User: The target is bS6, a protein of the small ribosomal subunit, from Actinomycetota. Where does this nanobody sit on it?

Target sequence: MRRYEMMIIVTDTLEEEAAVAAFDRAKDILAQQGGTLLDEAWWGRRKLAYEINKRDFGYYGVLDFEGTSEAVAELERLLKISDDIVRFKTVRPEIRVRASA

Starting nanobody: QVQLQESGGGLVQPGGSLRLSCAASGFTFGNYGMSWVRQAPGEGREWVSRIGRDGSFIYYADSVKGRFTIARDNVKNTLYLLMDSLKSDDTAVYYCARLGVDLETEELFYYWGQGTQVTVSS

A model of the two together, with the target as the first chain:
């Protein structure tokens, strides 16, 4: 079991309710693979840092979890073949701190 | 801008209880998981407890299981930590924390409040 953080961008062609459902499906896959959620964030619809598929926007969500490398590989495989997922990025985190403004 | 403000700390005897609060503003509170983190003098930070954005998952460090309870009120935008059976080892500054992302660099980080001091001593 190792700590991971995953950013997920869902296509903005969906309404937000459907987009958050796609994000929540990733959480279900992780649980089915034996992973444990530690944190989550849903930023909603945001402007992309760069254009993807000629679109400027996507829905951003983040998962923070523990899992095996096999669980991460299976989650990534399923995200890669999903029509609703524009992009994802998995990192092994270092803790970073910003004071609240 | 994101603001997190902890309160409710103080001096308490071993076996005593405290309730910590974290008032959140500047963001949609219910979209985020929240955490309590503590730091004793000269020590690293320890994740004490975590709660999902709708309360669907909860985590406790082994050192506090059975003694601490995390809760949130998404109407009042407030995170709580109910601490019972306090020990001297629980002496620390307690922070609430929220996950953040720099959308330009895609770097993840945490926002922290200023903290509230909890001191357990006879």
């Amino acid at each position: 079991m190792r700590r991971y953080e995953m950013m997920i961008i869902v296509t903005d062609t969906l309404e937000e309710e459907a987009a958050v459902a796609a994000f929540d499906r990733a959480k279900d896959i992780l649980a089915q693979q034996g992973g444990t959620l530690l944190d989550e964030a849903w930023w909603g619809r945001r402007k992309l840092a760069y254009e993807i598929n000629k679109r400027d926007f996507g829905y951003y969500g983040v998962l923070d979890f523990e899992g095996t490398s096999e669980a991460v590989a299976e989650l990534e495989r399923l995200l890669k073949i999903s029509d609703d997922i524009v992009r994802f990025k998995t990192v092994r985190p270092e803790i970073r701190v910003r004071a609240s403004a | 801008q994101v603001q997190l403000q902890e309160s409710g700390g103080g001096l308490v005897q071993p076996g005593g209880s405290l309730r910590l609060s974290c008032a959140a503003s500047g963001f949609t509170f219910g979209n985020y998981g929240m955490s309590w983190v503590r730091q004793a003098p000269g020590e690293g930070r320890e994740w004490v407890s975590r709660i999902g954005r709708d309360g669907s998952f909860i985590y406790y460090a082994d050192s506090v299981k059975g003694r601490f309870t995390i809760a949130r009120d998404n109407v009042k935008n407030t995170l709580y930590l109910l601490m019972d059976s306090l020990k001297s080892d629980d002496t620390a500054v307690y922070y609430c924390a929220r996950l953040g992302v720099d959308l330009e660099t895609e770097e993840l980080f945490y926002y922290w409040g200023q903290g509230t001091q909890v001191t357990v001593s006879s």

Advisor: It covers the target's beta sheet, including hydrophobic Met7, Trp43, Tyr60 and Val62 and acidic Asp39, Glu40 and Asp64. All structures and binding outcomes here are a model's predictions, not assay measurements. Numbering runs sequentially along each chain, without an antibody scheme.

User: What does swapping the binder's glutamate 106 to aspartate do?

Advisor: Predicted binding is reduced. In CDR3, Glu106 touches target Met7 and forms salt bridges with target Arg87 and Lys89. The shorter aspartate may not reach them, though this candidate has no reliable pose to check.

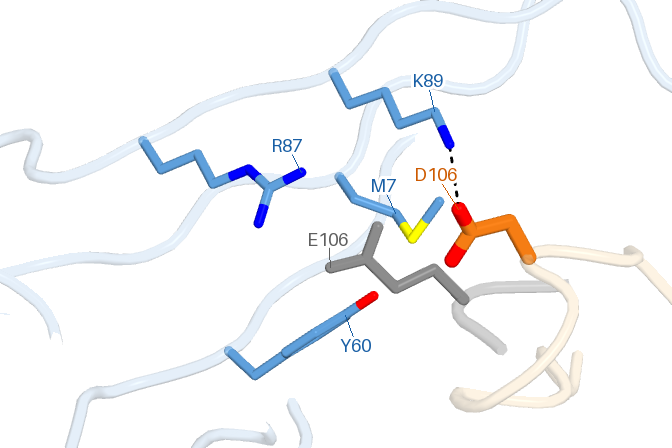
Glutamate 106 to aspartate, with the old side chain gray, the new one orange, and target Met7, Arg87 and Lys89 blue. Only one of the repeated predictions is pictured each time, with dashes for its possible hydrogen bonds; some don't hold up in repeat predictions, and the text doesn't count them.

User: How about tyrosine 32 to phenylalanine with tyrosine 111 to threonine?

Advisor: Predicted affinity increases, making this the best design so far. In CDR1, Phe32 keeps the tyrosine's packing against target Ala41 and Trp43. In CDR3, Thr111 gives up target Ser100 and only grazes target Arg98. The binder's own Arg98 now meets target Trp43. Neither swap can be credited alone.

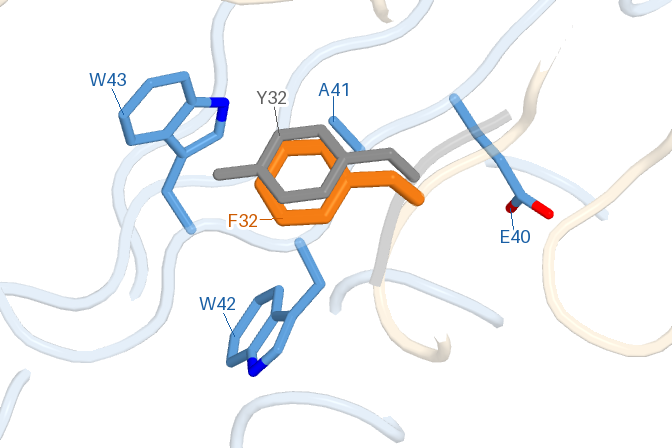
Tyrosine 32 to phenylalanine, beside target Ala41 and Trp43.

User: And glycine 33 to proline?

Advisor: This is predicted to be strongly deleterious. The backbone of Gly33, in CDR1, hydrogen-bonds to that of target Glu40. Proline lacks an amide hydrogen and adds bulk, which probably prevents this close approach. The candidate cannot be placed confidently.

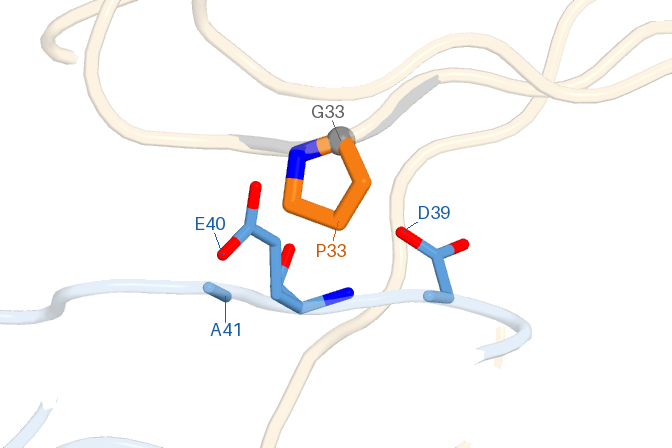
Glycine 33 to proline, overlaid on the earlier pose near target Glu40.

User: What about tyrosine 110 to glutamate?

Advisor: Predicted affinity decreases sharply. Tyr110, in CDR3, hydrogen-bonds to target Asp39 and Asp64. Glutamate keeps the backbone bonds to target Arg96 and Arg98, but replaces a hydrogen-bond donor with a negative charge that Asp39 likely repels.

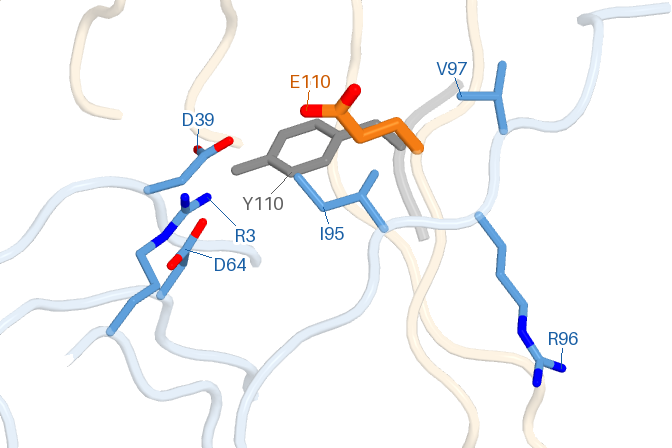
Tyrosine 110 to glutamate, near target Asp39 and Asp64.

User: Suppose we pair phenylalanine 57 to tyrosine with glutamate 106 to arginine?

Advisor: Together they reduce predicted binding. In CDR2, Tyr57 still lies along target Leu37 through Glu40 and adds a hydrogen bond to the Glu40 backbone. Arg106 loses the salt bridge to target Arg87 and brings positive charge near target Lys89. That reversal is the likelier cause, but it is not isolated.

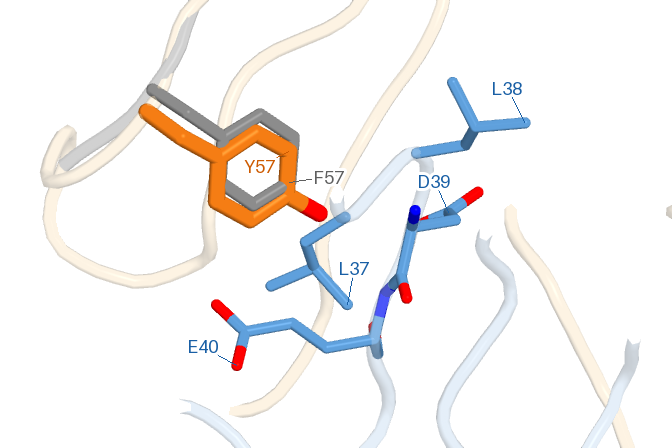
Phenylalanine 57 to tyrosine, along target Leu37 through Glu40.

User: What happens with phenylalanine 32 to isoleucine?

Advisor: The swap is predicted to be deleterious. Isoleucine retains target Ala41 but loses Trp43, suggesting that an aromatic ring spans the two better.

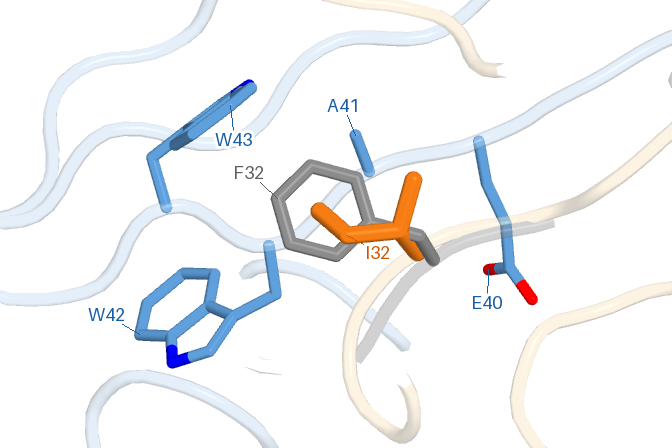
Phenylalanine 32 to isoleucine, beside target Ala41 and Trp43.

User: And glycine 100 to threonine?

Advisor: Predicted binding is essentially unchanged, so glycine stays. In CDR3, threonine rests against target Trp43, which glycine hardly reaches, and binder Glu107 gains a salt bridge to target Arg98. The contacts do not explain why no benefit follows.

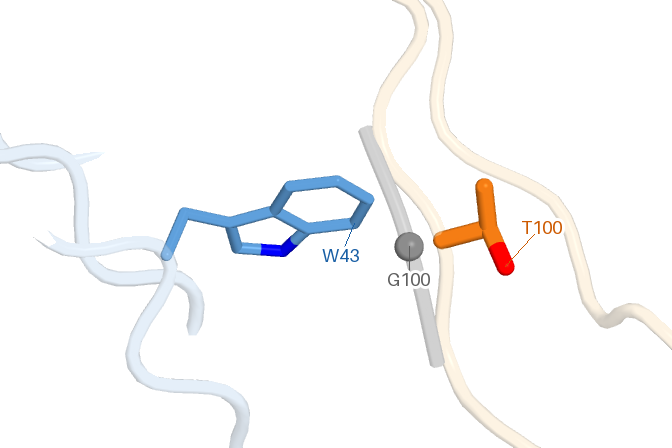
Glycine 100 to threonine, next to target Trp43.

User: How does tyrosine 110 to isoleucine fare?

Advisor: Predicted affinity decreases. The backbone bonds survive, but the hydrogen bonds to target Asp39 and Asp64 go, as does the packing against Asp39. The penalty is milder than with glutamate, plausibly because isoleucine is uncharged.

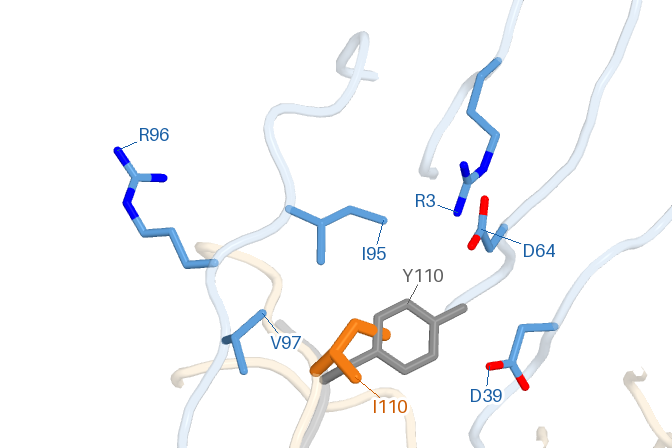
Tyrosine 110 to isoleucine, near target Asp39 and Asp64.

User: What of leucine 103 to phenylalanine?

Advisor: Predicted binding is improved, and this candidate becomes the best design so far. In CDR3, Phe103 keeps leucine's contacts with target Arg46 and Tyr60 and also reaches Trp43. A broad ring seems to suit this aromatic patch, even though binder Arg98 and Val101 lose touch with target Trp43 and Val62, respectively.

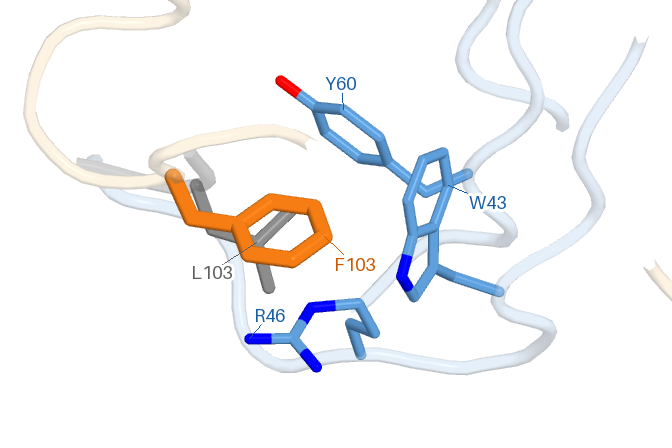
Leucine 103 to phenylalanine, among target Trp43, Arg46 and Tyr60.

User: And arginine 50 to histidine with valine 101 to threonine?

Advisor: Predicted binding is greatly reduced. Arg50, in CDR2, leans on target Leu38 despite the like charge of target Arg3 nearby, while Val101, in CDR3, touches target Trp43. Histidine is shorter and threonine more polar, so either could disturb packing. No trustworthy pose emerges, and their effects cannot be separated.

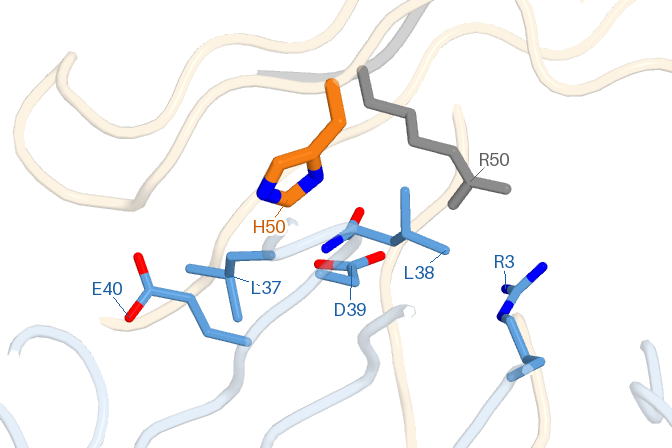
Arginine 50 to histidine, near target Arg3, Leu38 and Asp39.

User: What about arginine 53 to histidine with phenylalanine 103 to leucine?

Advisor: The pair is predicted to be deleterious. In CDR2, His53 hydrogen-bonds to target Glu40 but lacks arginine's salt bridges to it and to target Asp24. Leu103 loses target Trp43. Since that undoes a favorable swap, histidine's share is unclear.

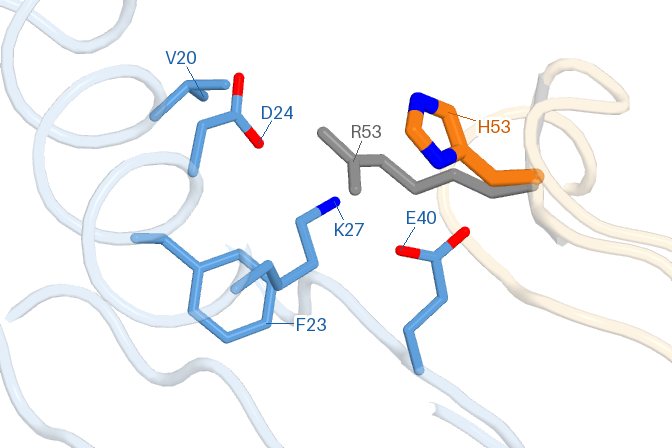
Arginine 53 to histidine, near target Asp24, Lys27 and Glu40.

User: What does glycine 33 to asparagine do?

Advisor: Predicted affinity decreases steeply, and the nanobody's placement becomes uncertain. Where glycine pairs with the backbone of target Glu40, there may be no room for a side chain.

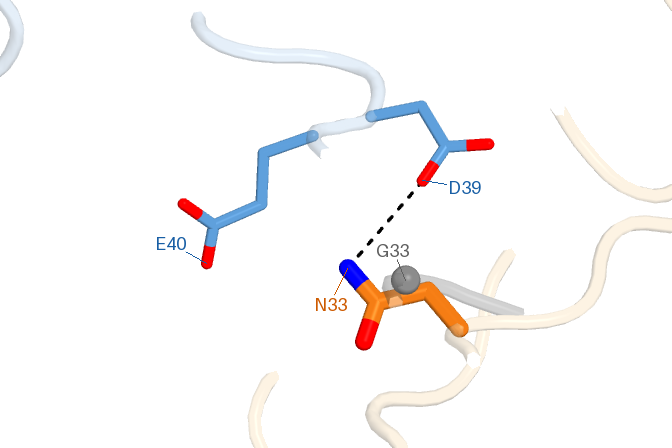
Glycine 33 to asparagine, beside target Asp39 and Glu40.

User: And tyrosine 110 to aspartate?

Advisor: It is predicted to be highly deleterious. There is no dependable pose, but aspartate would remove tyrosine's packing against target Asp39 and Ile95 and put an acid near target Asp39 and Asp64. Repulsion would fit the glutamate result too.

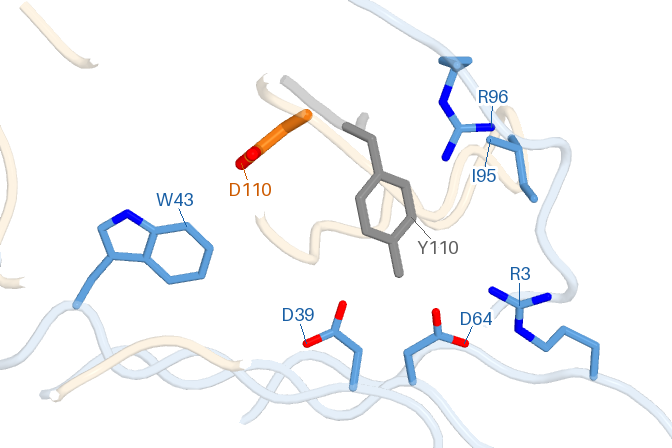
Tyrosine 110 to aspartate, overlaid on the earlier pose near target Asp39, Asp64 and Ile95.

User: How about valine 101 to leucine?

Advisor: This swap is predicted to be beneficial and joins the best design so far. Valine touches only target Trp43, whereas leucine also reaches Met7 and Tyr60, probably filling the hydrophobic patch better. Binder Phe32 gains target Trp42, and binder Leu99 gains target Glu40 and Ala41, though binder Asp102 loses its salt bridge to target Arg98.

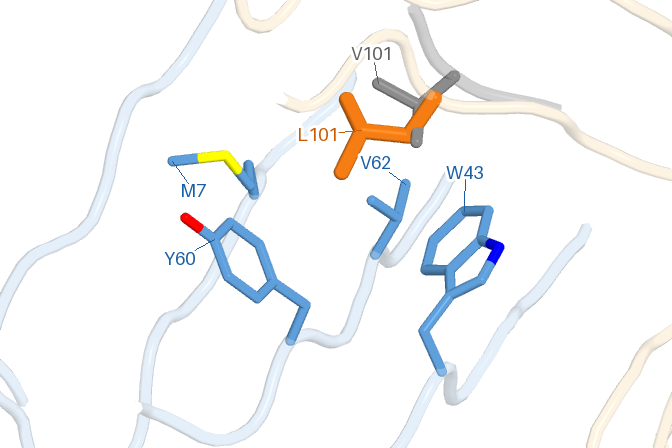
Valine 101 to leucine, among target Met7, Trp43 and Tyr60.

User: What happens with phenylalanine 103 to arginine?

Advisor: Predicted binding is reduced. Arginine keeps target Arg46 and Tyr60 and hydrogen-bonds to the backbone of target Lys47. Like leucine here, it misses target Trp43, and the new bond apparently does not compensate.

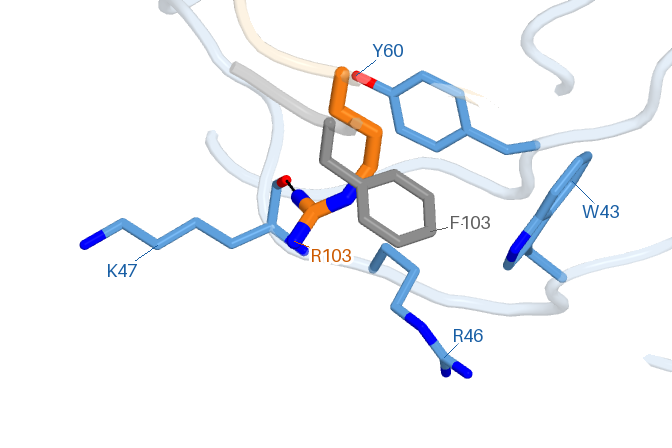
Phenylalanine 103 to arginine, near target Trp43, Arg46, Lys47 and Tyr60.

User: And leucine 101 to phenylalanine?

Advisor: The swap is predicted to be neutral, so leucine stays. The ring keeps leucine's contacts and adds target Val62, but binder Phe32 loses target Trp42 and binder Glu106 loses target Met7. Gains and losses may cancel.

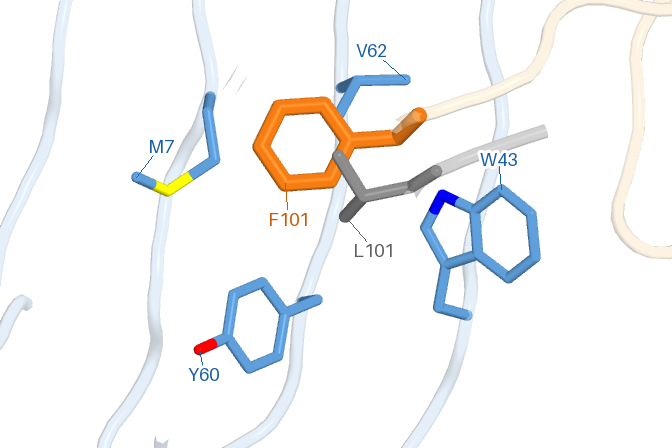
Leucine 101 to phenylalanine, among target Met7, Trp43, Tyr60 and Val62.

User: What about glycine 33 to lysine?

Advisor: Predicted binding is severely reduced. Lysine forms salt bridges with target Glu5 and Asp64, but approaches the positive target Arg3 and forfeits the backbone bond to target Glu40. Binder Asn31 and Phe32 also stop packing against target Trp42, suggesting that the side chain unseats CDR1.

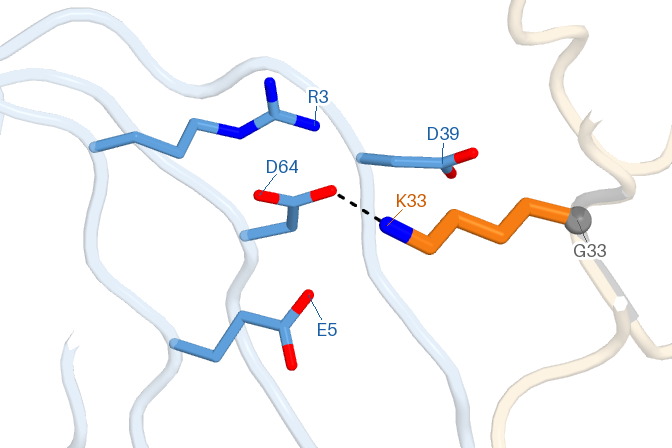
Glycine 33 to lysine, with the old binder overlaid on the new pose near target Arg3, Glu5 and Asp64.

User: Which candidate is best overall?

Advisor: The one combining tyrosine 32 to phenylalanine, valine 101 to leucine, leucine 103 to phenylalanine and tyrosine 111 to threonine. Its predicted binding is greatly improved over the start, and its interface is modelled with confidence.

Final nanobody: QVQLQESGGGLVQPGGSLRLSCAASGFTFGNFGMSWVRQAPGEGREWVSRIGRDGSFIYYADSVKGRFTIARDNVKNTLYLLMDSLKSDDTAVYYCARLGLDFETEELFYTWGQGTQVTVSS

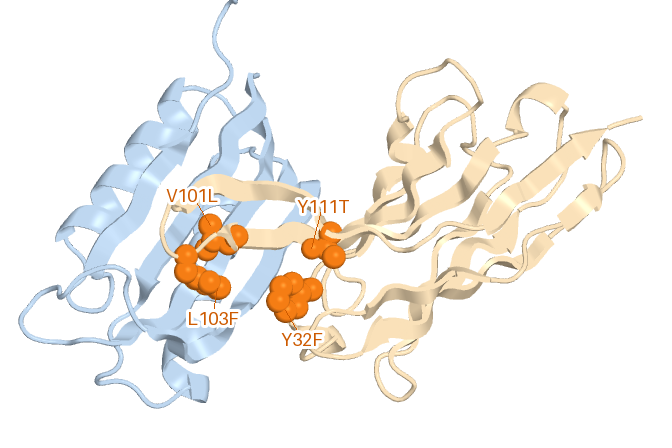
The final complex, with the target pale blue, the binder pale orange and side chains that differ from the start as orange spheres.

User: So what does this target want from a binder?

Advisor: The predictions favor hydrophobic side chains around target Trp43: an aromatic ring at binder position 32, leucine or phenylalanine at 101, and phenylalanine at 103. They also favor binder Gly33 against the backbone of target Glu40, binder Tyr110 donating a hydrogen bond to target Asp39, and binder Glu106 pairing with target Arg87.

The binder's Asn31, Arg50, Arg53, Phe57, Leu99 and Leu108 complete the interface, though no candidate varies any of them alone.

The predictions argue against replacing glycine at 33, putting an acid at 110, shortening the acid at 106, or giving up contact with target Trp43. A new salt bridge or hydrogen bond does not necessarily repay the close fit it displaces.